Fitting a nanobody to a helix and strand on acylphosphatase

This site on acylphosphatase from Bacillota poses a mixed chemical problem. A strand offers backbone groups for hydrogen bonding, while the neighbouring helix places hydrophobic side chains beside a positively charged arginine. A binder, here a nanobody, has to cover the greasy surface without leaving polar groups buried and unpaired.

Target sequence: MMERYLIKVLGRVQGVGFRYFAQSLAGTYSITGTVKNCEDATVRIEAQGEEKNLNKFLAEIRKGNRFVKVEDIVAKKIPTADNEKSFKIVY

Starting nanobody: QVQLVESGGGLVQAGGSLRLSCAASGFTSINFYMAWFRRAPGKEREFVAAIDWLDGSTYYTDSVKGRFTISRDHAKNTVSLQMNSLRPEDTAVYYCARIKYGRDPTRPEDPDYWGQGTRVTVSA

Modelled complex:
């Protein structure tokens, strides 16, 4: 069923196009939520979707790309949001 | 605190089946492997099977390939080892282990957490 996670991504993840990379992947896997750069150099994601799709989304996040290098992902299950329809970059 | 608790061990005849389970708790990272190792009397711990917690990729030592299946359940925070066609040489204490991603899940030196073990005895 639908689940929601509060996610912190550690690594070379700021200033390298990560938030747009995450937004693109969210579209691919039907994930809604938010992504934000944090002051501690991490990226915070709230991600909501079917558990199978969330796993694929996070596996692709971990894989990174030429510029994004993920070192660790920490996640905690949180309550779902009603009527969320997009994955937004938050500044 | 991370805890790993194995269950499902026992005595079984050769050719039989057992299913081991490992209940995990206290995890905050999701970027790791889960693995089963075993130790027969007088031997070192040896790798049996591993699974990447995120993408589900599996790895097996050759002697168990086709007979054992590792699986994970994210909702229950468990990893399982289905052991079919058991042989006397499978007799050992089986350990659940966690290995940080980027390390080698097949090496007994690499796990950062171990369970207490569950005994499997396969009689001829």
């Amino acid at each position: 069923m639908m689940e929601r996670y509060l996610i912190k991504v550690l690594g070379r993840v700021q200033g390298v196009g990560f938030r747009y990379f995450a937004q693109s992947l969210a579209g691919t896997y039907s994930i809604t939520g938010t992504v934000k750069n944090c002051e501690d150099a991490t990226v915070r994601i709230e991600a909501q979707g079917e558990e199978k799709n969330l796993n694929k989304f996070l596996a692709e996040i971990r894989k990174g790309n030429r510029f994004v290098k993920v070192e660790d992902i920490v996640a905690k299950k949180i309550p779902t949001a009603d009527n969320e329809k997009s994955f937004k970059i938050v500044y | 605190q991370v805890q790993l608790v194995e269950s499902g061990g026992g005595l079984v005849q050769a050719g039989g089946s057992l299913r081991l389970s490992c209940a995990a708790s206290g995890f905050t990272s999701i970027n790791f492997y889960m693995a089963w190792f075993r130790r027969a009397p007088g031997k070192e711990r040896e790798f049996v099977a591993a699974i990447d917690w995120l993408d589900g990729s599996t790895y097996y030592t050759d002697s168990v390939k086709g007979r054992f299946t590792i699986s994970r359940d994210h909702a229950k925070n468990t990893v399982s080892l289905q052991m079919n066609s058991l042989r006397p040489e499978d007799t050992a204490v089986y350990y659940c282990a966690r290995i940080k991603y980027g390390r080698d899940p097949t090496r007994p030196e690499d796990p950062d957490y171990w369970g207490q073990g569950t005994r499997v005895t396969v009689s001829a």

All structures and outcomes here are computed, with each verdict coming from a predicted interface score rather than an experiment. Numbering runs sequentially along each chain and follows no antibody scheme.

At the start, the nanobody's CDR1 loop lies along the target strand, CDR2 meets the helix, and CDR3 reaches target Arg62. Each design applies one or more swaps to the baseline, the best nanobody so far.

The first design is p.Asn31Phe, at a CDR1 asparagine that hydrogen-bonds to target Arg62 and rests against it. It ranks far lower than the baseline. No reliable pose emerges, perhaps because the ring is too bulky for this spot.

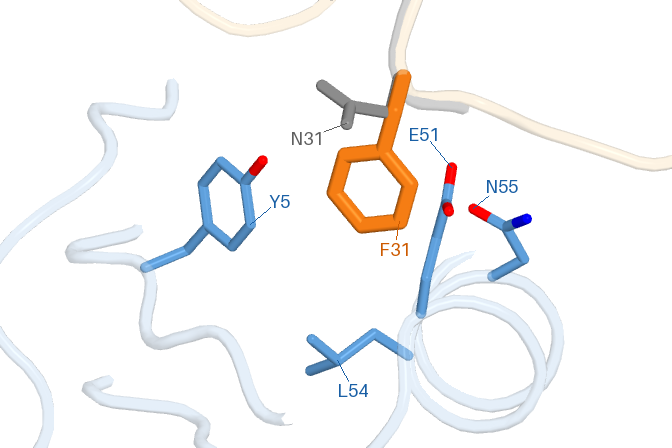
The p.Asn31Phe swap, old binder overlaid on the new pose, with the old side chain gray, the new one orange, and target Tyr5, Glu51, Leu54 and Asn55 blue. Only one of the repeated predictions is pictured each time, with dashes for its possible hydrogen bonds; the text follows the consensus of the predictions, so the two can differ.

Binder Ser29 hydrogen-bonds to target Asp72, and p.Ser29Met replaces it with a long nonpolar chain. The swap is predicted to impair binding. The nanobody's placement becomes uncertain, plausibly for want of the hydroxyl.

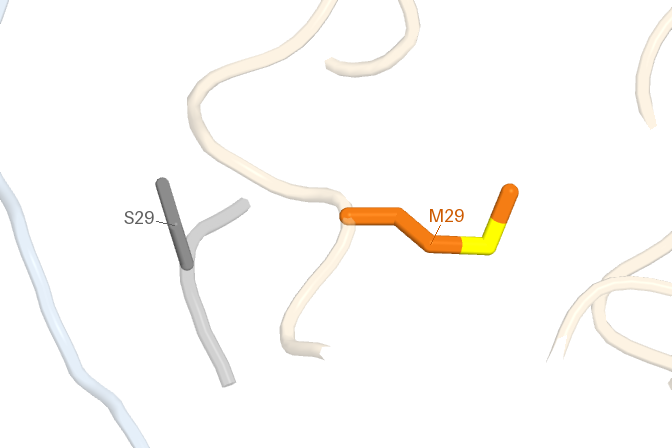
The p.Ser29Met swap in overlay, with no target residue near enough to draw.

In p.Ile30Val, the residue being shortened packs against target Ile73 and Ala75 and shares a backbone hydrogen bond with Ile73. The design ranks about level, and the baseline stays. Valine keeps all these contacts, so the extra carbon seems dispensable.

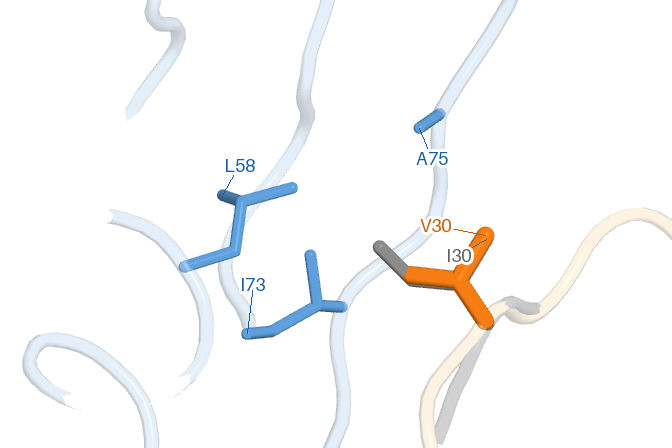
The p.Ile30Val swap beside target Leu58, Ile73 and Ala75.

Next, p.Asn31Asp turns the amide that contacts target Arg62 into an acid. This is far inferior by the score. Although a negative charge near arginine looks attractive, no dependable pose forms, and the contacts offer no explanation.

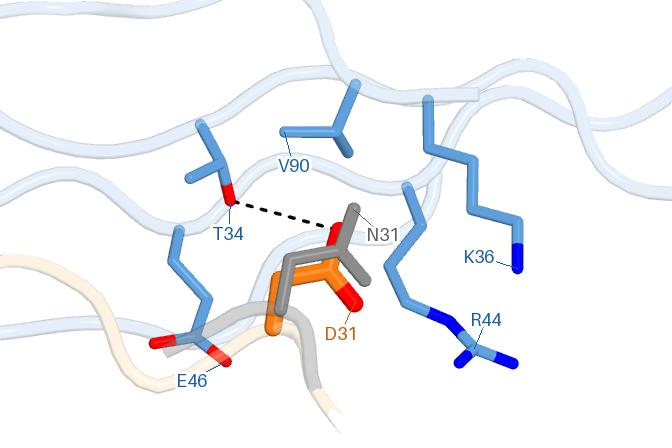
The p.Asn31Asp swap in overlay, with target Thr34, Lys36, Arg44, Glu46 and Val90.

With p.Asn31Ser, the same partner of target Arg62 becomes a smaller polar residue. The swap is predicted to improve binding and joins the baseline. Serine only grazes target Arg62, Asp72 and Ile73, so an easier fit may matter more than the asparagine's hydrogen bond.

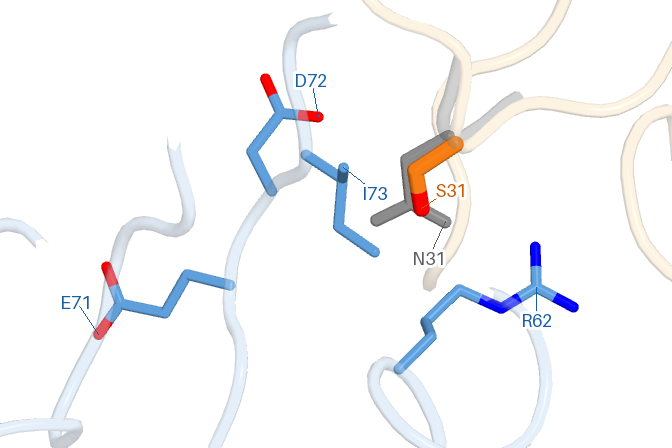
The p.Asn31Ser swap among target Arg62, Glu71, Asp72 and Ile73.

The design p.Ile30Tyr puts a phenol where isoleucine meets target Ile73 and Ala75. It ranks much lower. The complex has no convincing arrangement, suggesting that the ring interferes with pairing along the strand.

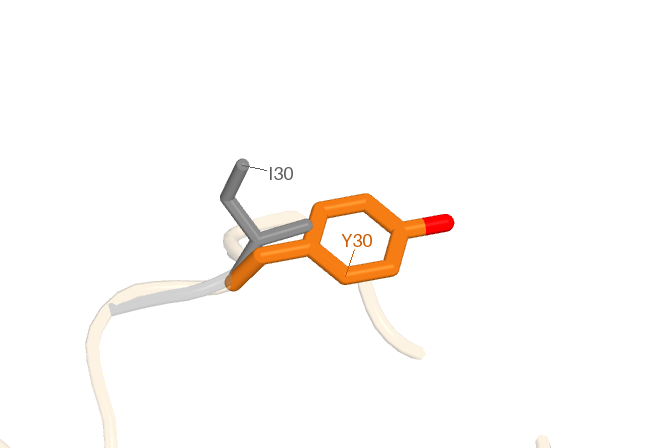
The p.Ile30Tyr swap in overlay, with no target residue within drawing range.

In p.Thr28Ile + p.Ser31Thr, the original threonine bonds through its backbone to target Ala75, and the serine brushes Arg62, Asp72 and Ile73. By the score, the pair is far inferior. Binder Ile28 keeps the backbone bond, while Thr31 presses against the serine's neighbours and hydrogen-bonds to target Asp72. Added contact evidently guarantees nothing, though neither swap can be blamed alone.

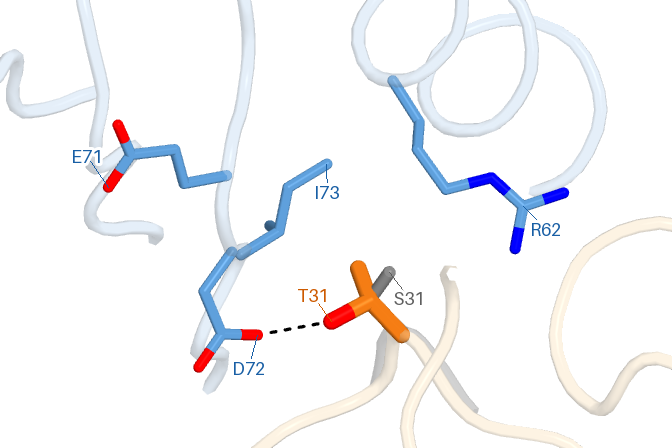
The p.Ser31Thr swap with target Arg62, Glu71, Asp72 and Ile73.

The swap p.Ser29Ala removes just the hydroxyl that bonds to target Asp72. It is predicted to impair binding severely, and the pose is unreliable. Since both small alanine and long methionine lose ground, the missing hydrogen bond is a likelier cause than size.

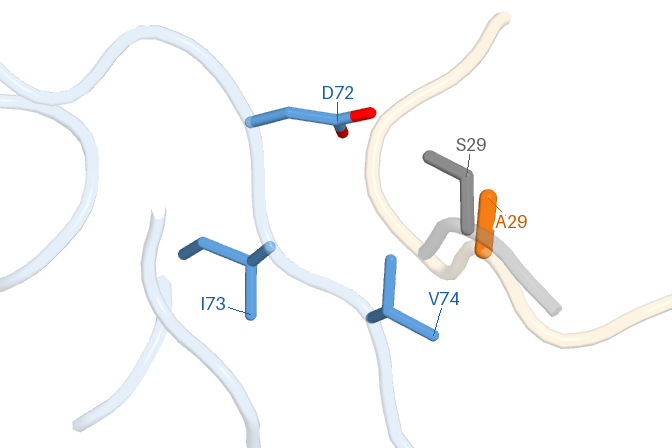
The p.Ser29Ala swap near target Asp72, Ile73 and Val74.

The design p.Ser31Ile + p.Tyr101Trp enlarges both the lightly touching serine and a CDR3 tyrosine that leans on target Arg62. It ranks far lower. The isoleucine packs against target Ile73 and the tryptophan against Arg62, but binder Thr28 loses its backbone bond to target Ala75. The added bulk may shift CDR1.

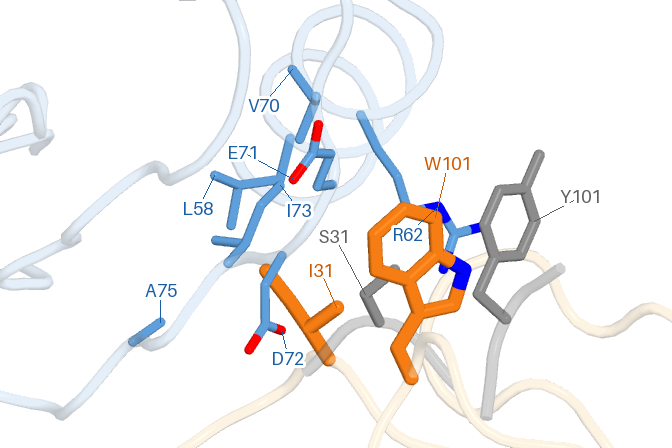
The p.Ser31Ile + p.Tyr101Trp swaps, with target residues including Arg62, Asp72, Ile73 and Ala75.

In p.Ile30Phe + p.Asp55Leu, one swap alters the contact with target Ile73 and Ala75, and the other replaces a CDR2 acid salt-bridged to Arg62. The result is inferior by the score. Phenylalanine keeps the backbone bond and meets target Tyr5 and Ala75, while leucine touches Ala59. These contacts may not repay the lost bridge and Ile73 packing.

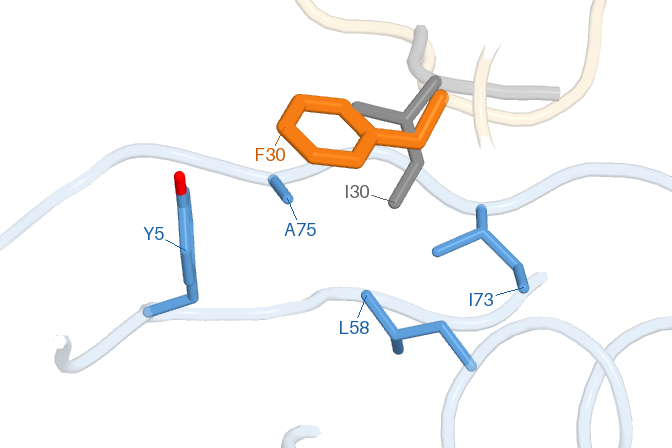
The p.Ile30Phe swap beside target Tyr5, Leu58, Ile73 and Ala75.

Binder Asp52 also forms a salt bridge with target Arg62, and p.Asp52Glu lengthens it by one carbon. This is predicted to impair binding greatly. Glutamate keeps the bridge, and binder Phe27 gains contact with target Val74, Ala75 and Lys76, but binder Asp55 loses its own bridge. The longer acid probably upsets the geometry that lets both share the arginine.

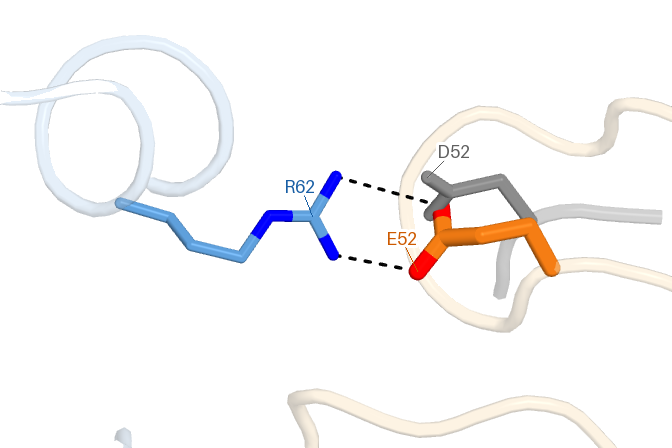
The p.Asp52Glu swap with target Arg62.

With p.Asp52Trp, that same bridging aspartate becomes a large aromatic residue. The design ranks far below the baseline. It has no trustworthy pose, consistent with losing the charge and crowding the arginine.

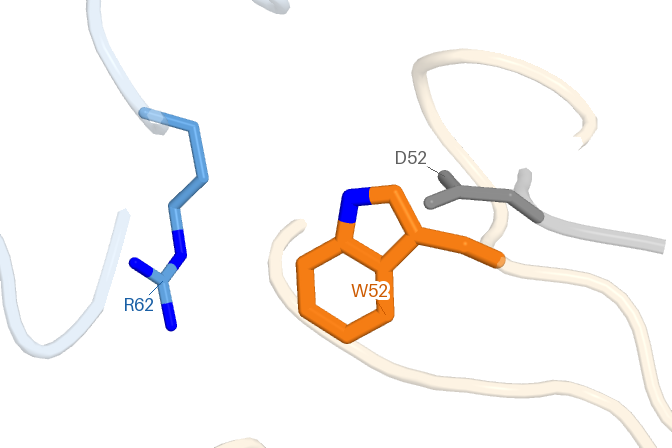
The p.Asp52Trp swap with target Arg62.

The pair p.Leu54Ile + p.Lys100Met changes a CDR2 leucine lying on target Leu58, Ala59 and Arg62, and a CDR3 lysine with no consistent target contact. It ranks higher and becomes the baseline. Isoleucine keeps the helix contacts, and methionine just reaches target Asp72. Different branching or removal of the charge might help, but their effects cannot be separated.

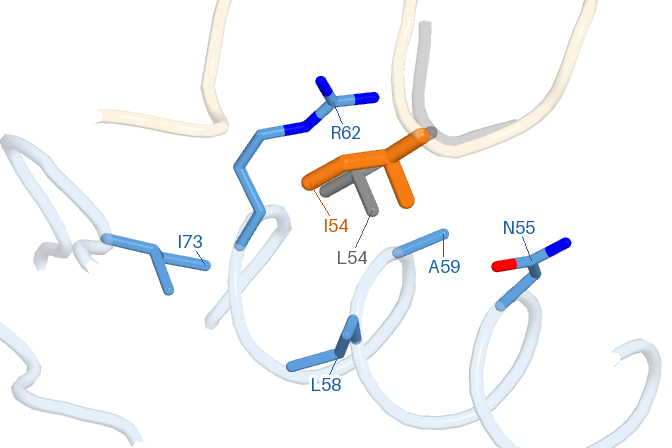
The binder's p.Leu54Ile swap against target Asn55, Leu58, Ala59, Arg62 and Ile73.

In p.Phe27Asn + p.Phe32His, two CDR1 rings without lasting target contacts become polar residues. The score judges this far inferior. No clear pose remains, so the phenylalanines may support the loop's shape from within the nanobody.

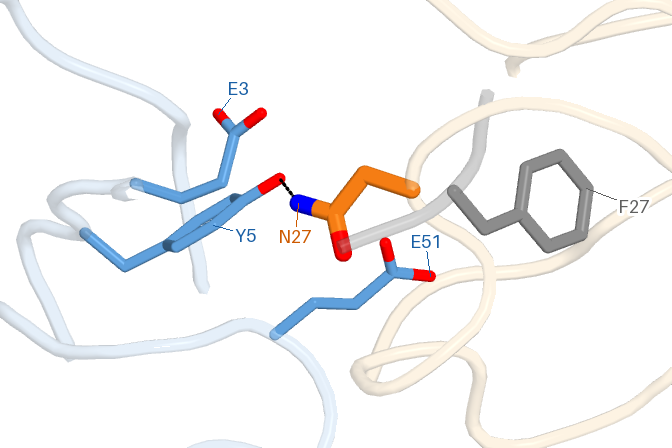
The p.Phe27Asn swap in overlay, with target Glu3, Tyr5 and Glu51.

The design p.Ser31Gly + p.Ile54Val trims both the serine skimming the strand and the isoleucine on target Leu58, Ala59 and Arg62. It is predicted to impair binding sharply. Its placement is unresolved, possibly through a floppier loop, thinner helix packing or both.

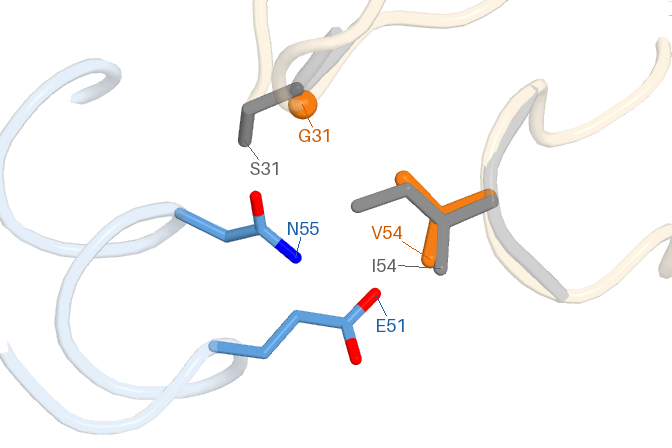
The p.Ser31Gly + p.Ile54Val swaps in overlay, with target Glu51 and Asn55.

Taken alone, p.Phe27Asn removes a ring that has no regular contact with the target. It ranks lower, though less drastically than when paired with p.Phe32His. Asparagine makes no stable contact either, which points to an indirect effect on the loop.

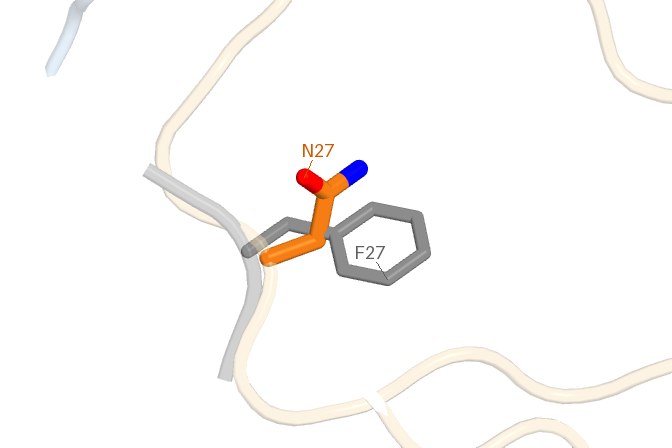
The p.Phe27Asn swap, with no target residue close enough to show.

The pair p.Ile30Phe + p.Ile54Trp places rings at the contacts with target Ile73 and Ala75 on the strand and Leu58, Ala59 and Arg62 on the helix. It ranks much lower. There is no credible pose, and the combined bulk may hold the surfaces apart.

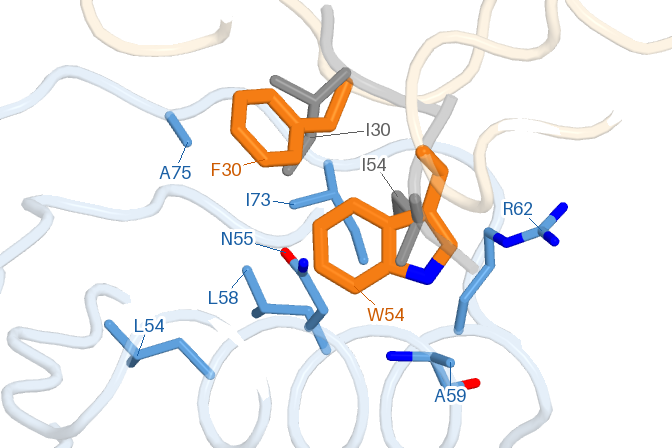
The p.Ile30Phe + p.Ile54Trp swaps, with target residues including Leu58, Ala59, Arg62, Ile73 and Ala75.

The best design overall carries p.Asn31Ser + p.Leu54Ile + p.Lys100Met. It ranks far higher than the starting nanobody, and its interface is predicted with moderate confidence.

Final nanobody: QVQLVESGGGLVQAGGSLRLSCAASGFTSISFYMAWFRRAPGKEREFVAAIDWIDGSTYYTDSVKGRFTISRDHAKNTVSLQMNSLRPEDTAVYYCARIMYGRDPTRPEDPDYWGQGTRVTVSA

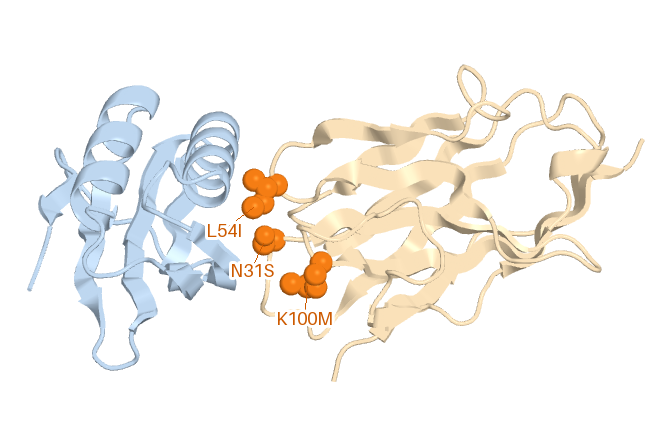
The whole final complex, target pale blue and nanobody pale orange, with side chains that differ from the start as orange spheres.

Along the target strand, the predictions favor a serine at binder position 29 to hydrogen-bond with Asp72, and isoleucine or valine at 30 to cover Ile73 and Ala75 while pairing with the backbone. Position 31 does best with a small serine making light contact. On the helix, they favor a medium aliphatic residue at binder position 54, ideally isoleucine accompanied by Met100, with binder Asp52, Asp55 and Tyr101 surrounding target Arg62.

They argue against aromatic rings at binder positions 30, 31 and 52, an acid at 31, a longer acid at 52, and making the CDR1 phenylalanines polar. In these models, the target prefers compact side chains that preserve its polar pairings over larger ones that simply touch more of it.